# Side-chain changes in a minibinder for YrrT

A tyrosine on a β-strand, with a broad ring for nonpolar side chains to rest against, marks the binding site on YrrT, an uncharacterized methyltransferase from Halobacillus halophilus. All structures and binding outcomes described here are computed predictions, and none has been measured.

Target sequence: MGVEFVDLFNQWASSYDDTVSGNDPEYKEVFEGYEDMLELLAGLSISPVMEFGVGTANLTRKMIGQNKVVIGIEPSSEMRRIANLKCPEAAIYDGDFLNYPQLITPIQSIVSSFAFHHLTTSEKIEAIQKFDDKLESKGKVIFIDTLFKDEAHKQALIKNAEKSGHLNLAQDLQEEYYGYLDELKEMFSNQGFEVSFKQINNYAWLIQAKKGE

Starting binder: MTEEEKEELRELFQKLKVPAQKLKELKETESYIDIAVIEKLQKQIKEAMAEIAKFIEEYNADDKFVISLHEKLYR

The predicted pose of the binder on its target:
């Protein structure tokens, strides 16, 4: 698939790829096992797939490499430009979890990595309603994102980041809209999804929500 | 690379460029997403990229020339 000439353009990739690859020491723990996370998400996805927060198409490429039809949604024009260079076969649209072009037909799965926590509580609820509208019967939402088990876990992660001198991470954990497990479970369950959680590392969790019939 | 090899590579990039530009136009001009059309275009692009990769491997194509052709797709 021409990986060599696509790799010639990787020098144009933003600092995002450095961060997710573990080259940013501050976020290394958050992205511990990142390649395995992408393999897991791609393997669980069911074509056709809608991906939110494409970034530089790291997950997108894996799903397309598995011969899946992927519709990507990415609000950053710079990220879309990089992703299009890396993955010309990807259909990547401007938009976000709440605003994207109308789908003519339903999809089988919705995936996202490290993006859902940017939404406020009310925005998360609205997004989940939209997921229900777009998914086929028995369709799935499959996310990897940072979650808090409870308040004690949140405070432990913040304290660990502060002790390590990772002050941007400590600030992100306090200022972004990371969810608690029981809150997300309630949000998805209220919309009729059956949801499960599996911890991947100290920060990241696999979230699987299956739509009812 | 010979001039004949350069021309053959340009033709292969045209096979890539056509469906890539159509995908770009759909994203810019349409307010809806048609998955069947996207699937067809993605398949055409993947097939064209496979032909280009095979050519590059067989003929040790000039990296700068390949990059120049590929960059034109993004514009």
């Amino acid at each position: 698939m021409g990986v060599e000439f696509v790799d010639l353009f990787n020098q144009w990739a933003s600092s995002y790829d450095d961060t997710v690859s573990g080259n940013d020491p501050e976020y290394k723990e958050v992205f511990e096992g990142y390649e395995d996370m992408l393999e897991l998400l791609a393997g669980l996805s069911i074509s056709p797939v809608m991906e939110f927060g494409v970034g530089t198409a790291n997950l997108t490429r894996k799903m397309i490499g598995q011969n899946k039809v992927v519709i990507g949604i990415e609000p950053s024009s710079e990220m879309r430009r990089i992703a299009n260079l890396k993955c010309p076969e990807a259909a990547i649209y401007d938009g976000d979890f709440l605003n994207y072009p109308q789908l003519i037909t339903p999809i089988q799965s919705i995936v996202s990595s490290f993006a859902f926590h940017h939404l406020t509580t009310s925005e998360k609820i609205e997004a989940i309603q939209k997921f229900d509208d777009k998914l086929e019967s028995k369709g799935k939402v499959i996310f990897i994102d940072t979650l808090f088990k409870d308040e004690a876990h949140k405070q432990a992660l913040i304290k660990n980041a502060e002790k390590s001198g990772h002050l941007n991470l400590a600030q992100d954990l306090q200022e972004e809209y990371y969810g608690y497990l029981d809150e997300l479970k309630e949000m998805f369950s209220n919309q009729g999804f059956e949801v499960s959680f599996k911890q991947i590392n100290n920060y990241a969790w696999l979230i699987q929500a299956k739509k009812g019939e | 690379m010979t001039e004949e090899e350069k021309e053959e590579l340009r033709e292969l990039f045209q096979k890539l460029k056509v469906p890539a530009q159509k995908l770009k136009e759909l994203k810019e001009t349409e307010s809806y997403i048609d998955i069947a059309v996207i699937e067809k275009l993605q398949k055409q692009i993947k097939e064209a990229m496979a032909e280009i990769a095979k050519f590059i491997e067989e003929y040790n194509a000039d990296d700068k020339f390949v990059i120049s052709l590929h960059e034109k797709l993004y514009r």

The 75-residue binder has three helices. Helix 1 and the following loop meet that tyrosine, target Y93. Helix 2 runs past target V69 and E89 toward F5, and helix 3 lies by target F9 and L85. Mutations always refer to the binder, and each variant is compared with the parent sequence, the best design so far.

Variant 1 combines I33V, K46N and I67F. Loop residue I33 sits among target I71, Y93, P101 and L103, K46 hydrogen-bonds to target I64 and N67, and I67 touches target L8 and F9. It is a poorer predicted binder and is dropped. V33 keeps the same partners, N46 loses both hydrogen bonds, and F67 shifts to target W12. Looser packing or the lost bonds could contribute.

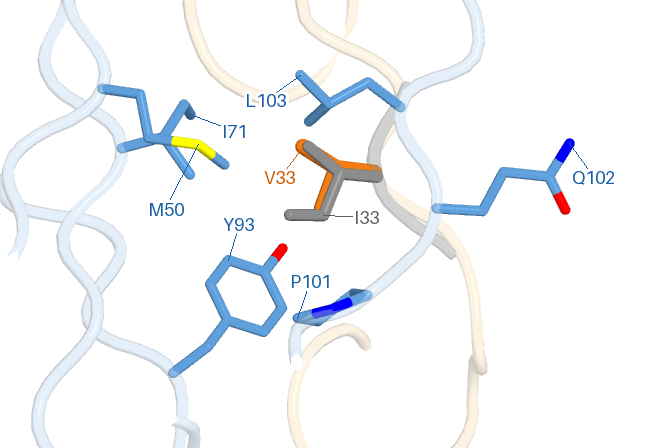
I33V near target I71, Y93, P101 and L103, with the old side chain gray, the new one orange and target residues blue. Here and below, any dashes link polar atoms that lie close in one sampled model; only those that persist from model to model count as bonds in the text.

Variant 2 makes E39A in helix 2, where the glutamate rests on target V69. Predicted binding is about the same, so the parent sequence stays. Alanine still reaches that valine, suggesting that the contact needs no charge.

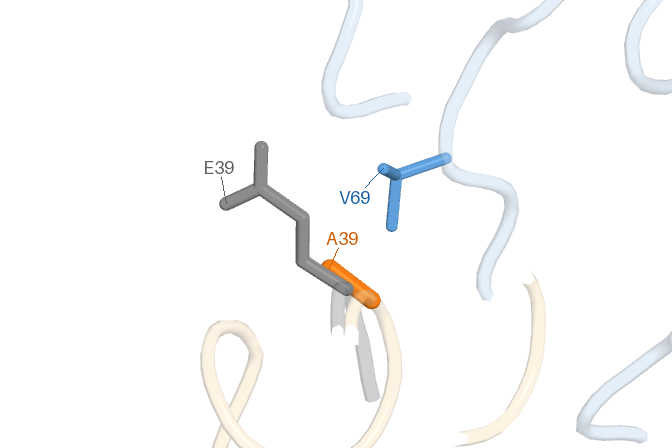
E39A beside target V69.

Variant 3 makes I67L in helix 3, against target L8 and F9. It is a comparable predicted binder and is not kept. Leucine touches target L8 and W12, apparently trading one nonpolar contact for another.

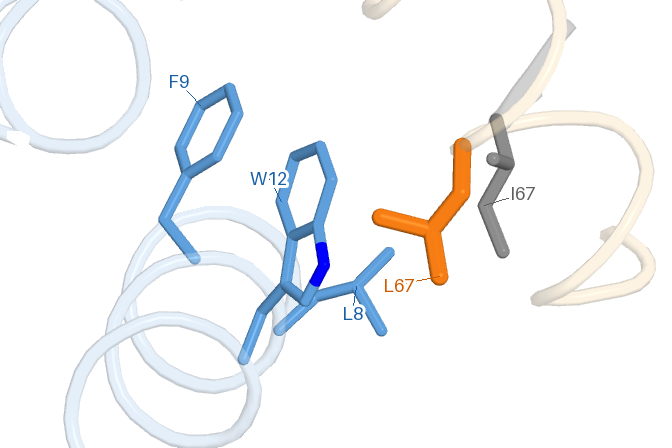
I67L with target L8, F9 and W12.

Variant 4 combines I33L, I45Y and I67F. I33 occupies the pocket by target Y93, I45 touches target P88 and E89, and I67 meets target L8 and F9. Predicted binding changes little, and the parent sequence stands. L33 loses target I71, Y45 keeps both partners, and F67 retains only target L8. These positions seem to accept some reshaping, though opposing effects could cancel.

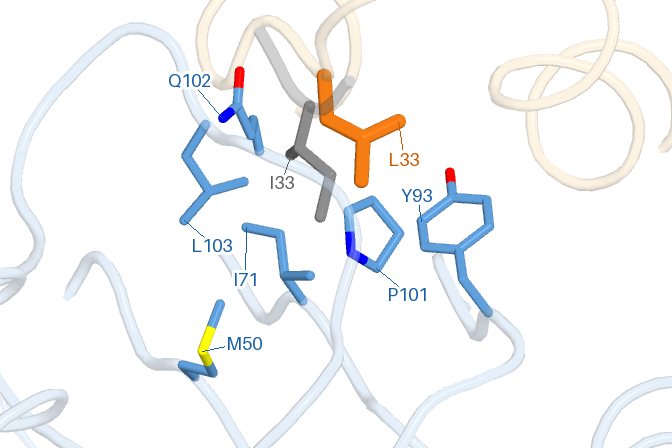
I33L among target I71, Y93, P101 and L103.

Variant 5 makes Q42F in helix 2, replacing a glutamine that hydrogen-bonds to the backbone of target V70 and E89. The result is a slightly better predicted binder and becomes the parent sequence. The ring lies against target I64, N67, K68, V69 and E89, and this broad packing probably just outweighs the lost bonds.

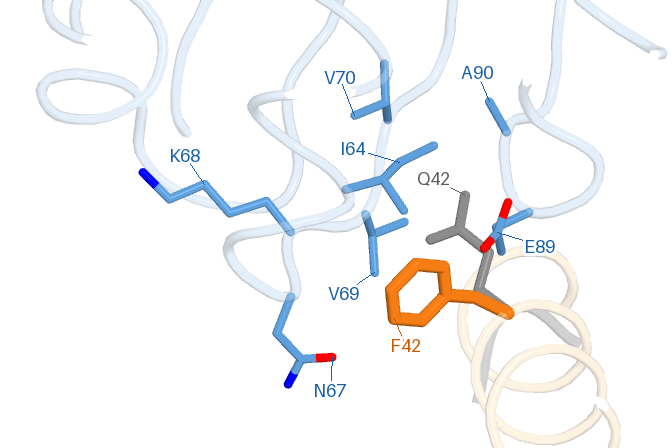
Q42F with target I64, N67, K68, V69 and E89.

Variant 6 combines K27Y, E30F and K46N. K27 hydrogen-bonds to target N84 and touches target I92 and Y93, E30 has no consistent partner, and K46 bonds to target I64 and N67. This is a far poorer predicted binder and is discarded. It has no reliable placement on the target, so contacts cannot explain the loss. Crowding by the new rings is one possibility.

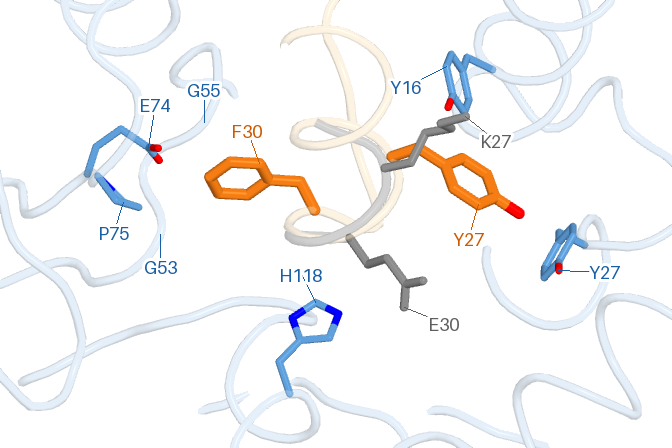
E30F and K27Y, with the parent binder overlaid on the new pose, near target Y16, Y27, E74 and H118.

Variant 7 changes helix 2 with E39I, K46R and M49L. E39 touches target V69, K46 bonds to target I64 and N67, and M49 lies against target F5, P88 and E89. A better predicted binder results, and all three mutations carry forward. I39 stays on target V69, and L49 on target F5 and E89. R46 keeps the hydrogen bonds and adds a salt bridge to target E89, although it approaches the positive target R61. The bridge or a better nonpolar fit could explain the gain.

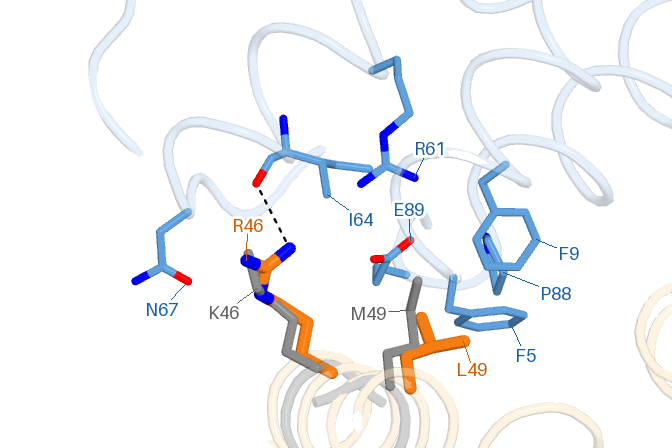
K46R and M49L with target F5, R61, N67 and E89.

Variant 8 combines L23Q, R46K and I56V. L23 touches target A91, R46 makes the bonds just described, and I56 touches target F5. It is a better predicted binder and takes over as the parent sequence. Q23 still meets target A91, K46 keeps only the bond to target N67, and V56 has no regular partner. The contacts do not readily explain this, though less repulsion from target R61 may help. The salt bridge appears dispensable.

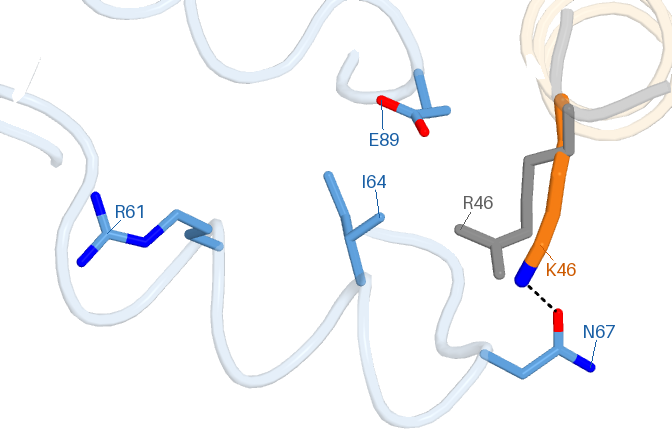
R46K with target R61, I64, N67 and E89.

Variant 9 makes K27T in helix 1, where lysine bonds to the backbone of target I92 and touches target Y93. This single mutation gives a better predicted binder and is kept. Threonine nestles against target A91, I92 and Y93, while binder Q23 and S31 gain hydrogen bonds to the backbone of target P88 and Q102, respectively. A short side chain probably lets the helix settle against the strand.

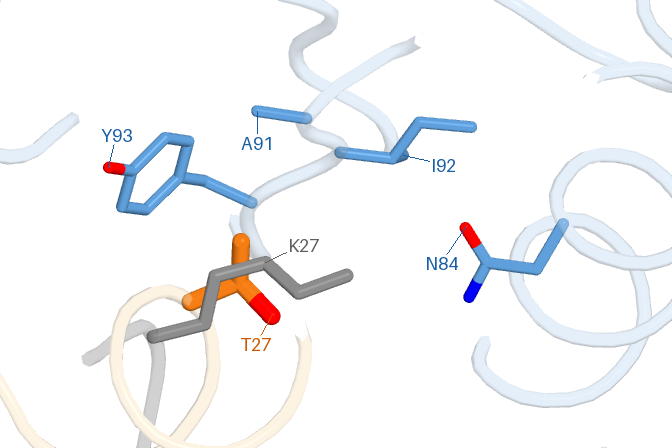
K27T with target N84, A91, I92 and Y93.

Variant 10 combines Q23L, K46S and H70Y. Q23 bonds to the backbone of target P88 and A90, and K46 to target N67. H70 sits among target F5, F9 and L85, bonding to the last one's backbone. The variant is a much poorer predicted binder and is set aside. No dependable complex emerges, perhaps because hydrogen bonds are disturbed on all three helices at once.

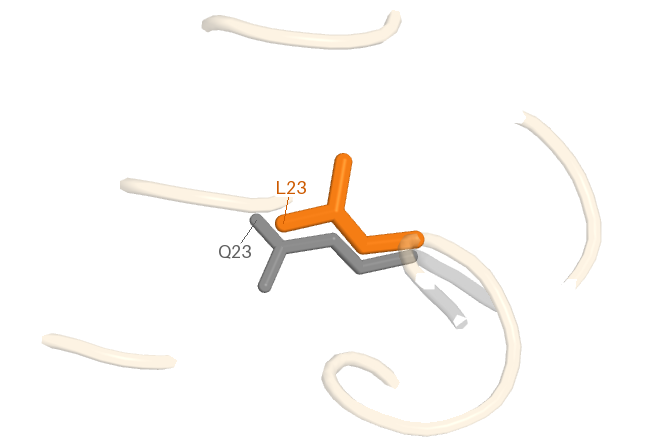
Q23L, with the parent binder overlaid on the new pose.

Variant 11 combines T27W, S31N and I35E. T27 lies along target A91 to Y93, S31 pairs its backbone with target Q102, and I35 touches target P48, I71, L103 and I107. Predicted binding is far poorer, and the parent sequence stays. The binder's position becomes uncertain. Plausible causes are a charge entering a hydrophobic patch and a bulky ring where threonine fits.

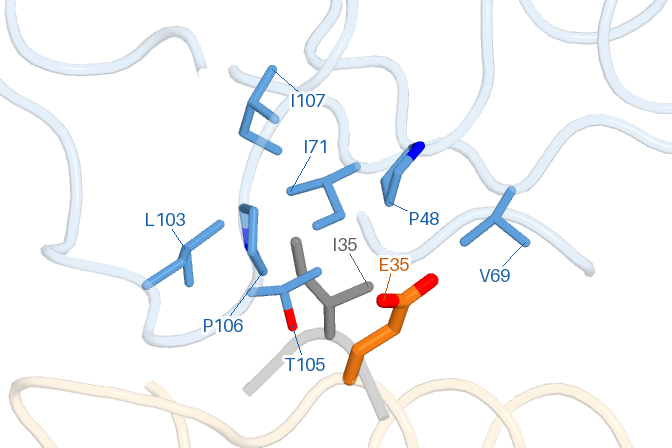
I35E among target P48, I71, L103 and I107.

Variant 12 makes L26I at a helix 1 position that only grazes target Y93. It is an equivalent predicted binder and is not adopted. Isoleucine grazes the same ring, so the position is probably too peripheral for branching to matter much.

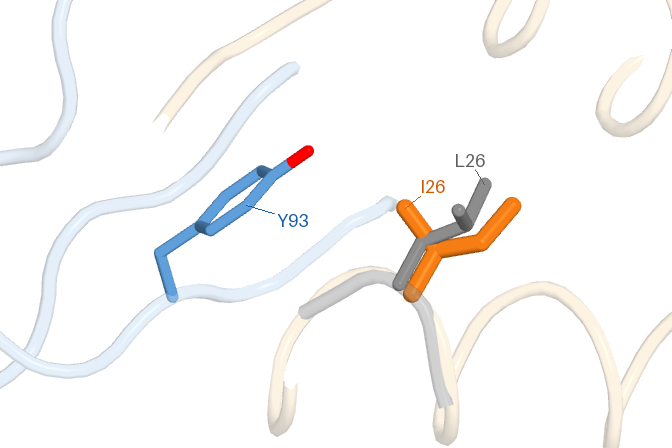
L26I beside target Y93.

Variant 13 combines L26I, S31N and I67L. L26 brushes target Y93, S31 has its backbone bond to target Q102, and I67 now touches target W12. Together they give a slightly better predicted binder, the new parent sequence. I26 remains peripheral, N31 only skims target P101 and Q102, and L67 reaches both target F9 and W12. That extra packing may help, but I67L alone makes little difference in variant 3, so the cause is unresolved.

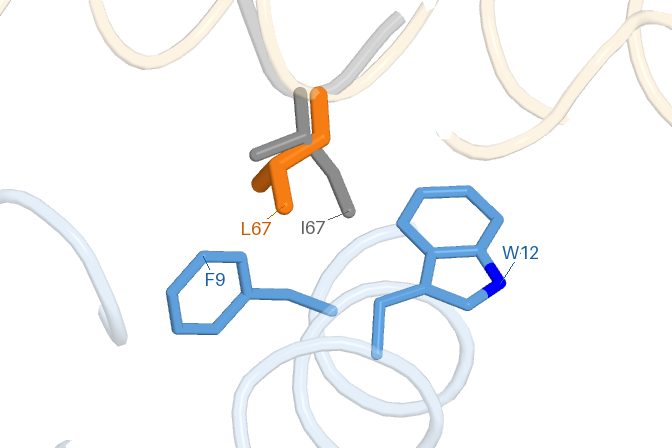
I67L with target F9 and W12.

Variant 14 makes I39E, restoring glutamate where isoleucine touches target V69. Predicted binding holds roughly level, and I39 stays. Glutamate keeps the contact. Since position 39 seems indifferent and R46 is already gone, M49L becomes the likeliest lasting benefit of variant 7, though it has not been tested alone.

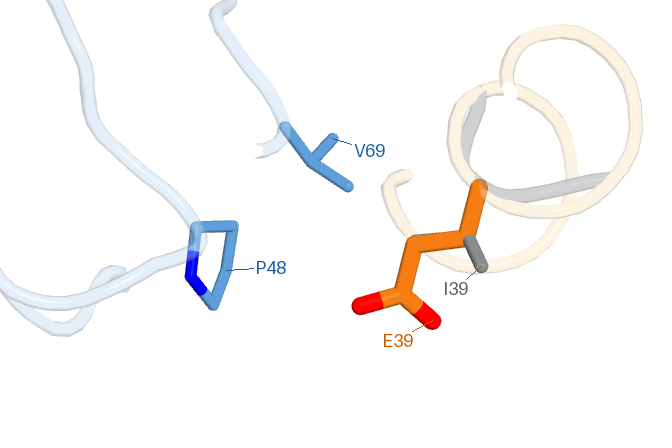
I39E with target P48 and V69.

Variant 15 combines I26M, T27V and Y74W. I26 brushes target Y93, T27 lies along target A91 to Y93, and Y74 covers target N84, L85 and P88. It is a similar predicted binder and is not retained. M26 makes only glancing contact, while V27 and W74 keep their predecessors' partners, probably because one remains small and branched and the other aromatic.

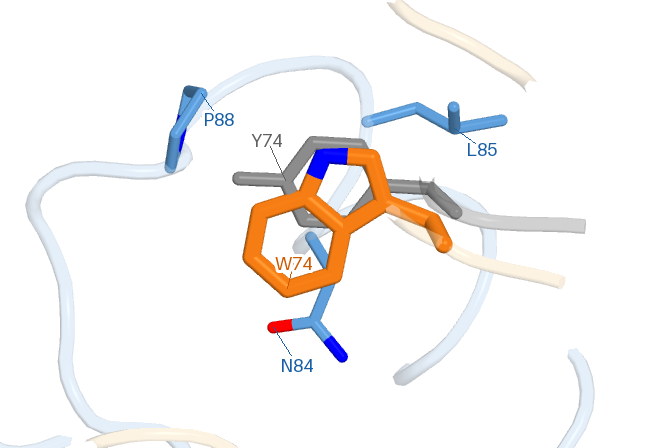
Y74W with target N84, L85 and P88.

Variant 16 combines D63P, E71L and R75D. In helix 3, D63 hydrogen-bonds to target W12 and E71 to target Y16, while the terminal R75 has no stable contact. A far poorer predicted binder results and is rejected. It cannot be placed with confidence. The new side chains at 63 and 71 cannot make those bonds, and proline may distort the helix, but their effects cannot be separated.

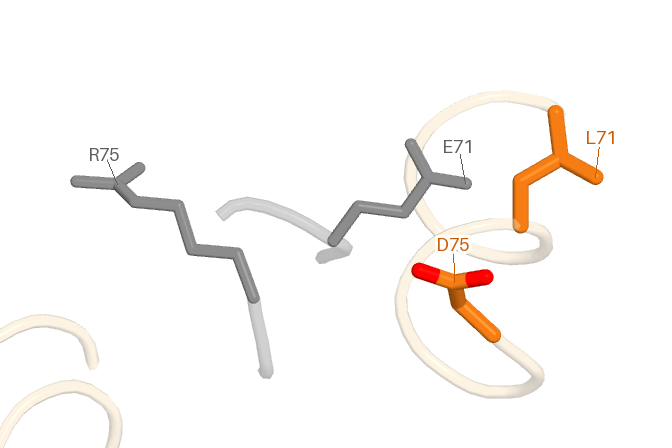
E71L and R75D, with the parent binder overlaid on the new pose.

Variant 17 makes I35P at the start of helix 2, where isoleucine contacts target P48, I71, L103 and I107. This alone yields a far poorer predicted binder, so I35 stays. No trustworthy binding mode remains. Proline probably cannot cover the hydrophobic patch and may bend the adjoining loop, which also strengthens the suspicion against I35E in variant 11.

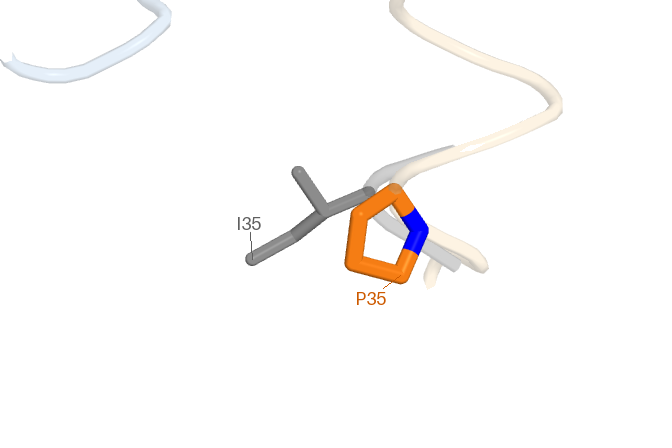
I35P, with the parent binder overlaid on the new pose.

Variant 18 makes T27V, facing target A91, I92 and Y93. Predicted binding is essentially unchanged, and T27 stays. Valine touches the same residues, suggesting that threonine's compact shape matters more than its hydroxyl.

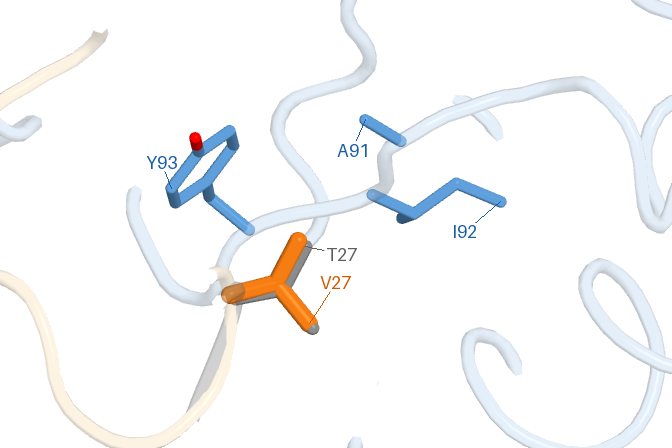
T27V with target A91, I92 and Y93.

Variant 19 combines I26L, F42R and K46T. I26 brushes target Y93, F42 rests on target K68, V69 and E89, and K46 has a salt bridge to target E4 and a hydrogen bond to target N67. It is a comparable predicted binder, leaving the parent sequence in place. L26 remains marginal. R42 bonds to the backbone of target K68 and forms a salt bridge with target E89, to which T46 also hydrogen-bonds. These polar contacts plausibly replace what is lost.

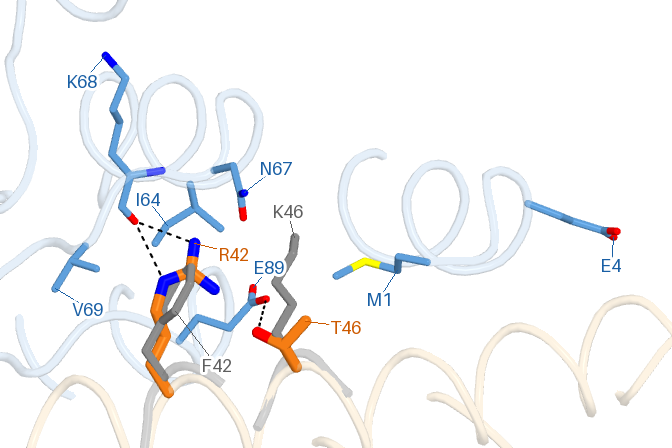
F42R and K46T with target E4, N67, K68, V69 and E89.

The best design overall is variant 13, a far better predicted binder than the start, with a confidently modelled interface. It carries L23Q, L26I, K27T, S31N, E39I, Q42F, M49L, I56V and I67L.

Final binder: MTEEEKEELRELFQKLKVPAQKQKEITETENYIDIAVIIKLFKQIKEALAEIAKFVEEYNADDKFVLSLHEKLYR

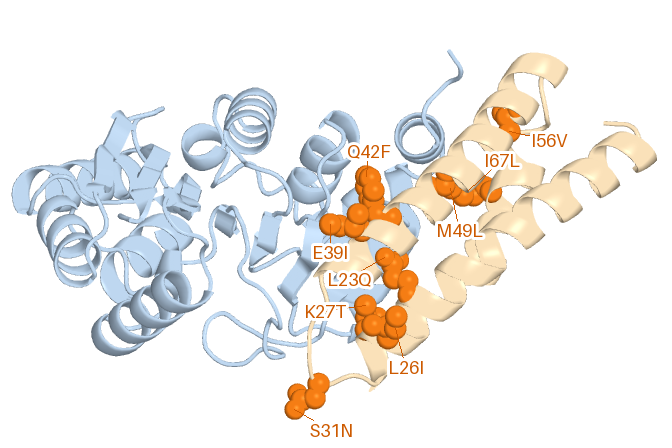
The final complex, with the target pale blue, the binder pale orange and side chains that differ from the start as orange spheres.

The predictions favor a hydrophobic center, with binder I33 and I35 on the patch around target I71 and L103, and the backbone of position 33 bonded to target Q102 and I104. Beside target Y93, they favor a small branched residue, threonine or valine, at binder position 27. Phenylalanine at 42 offers a slight advantage over glutamine, while glutamine at 23 and leucine at 49 have support only from combined mutations. On helix 3, the favored design sets L67, H70 and Y74 against the target's helices, with D63 and E71 supplying hydrogen bonds.

Binder positions 26, 39 and 67 tolerate the modest swaps tried, and 46 accepts lysine, arginine or, alongside R42, threonine. The predictions argue most clearly against proline at 35. Less directly, they disfavor a charge there, large rings at 27, and stripping several hydrogen-bonding side chains at once without replacing their contacts.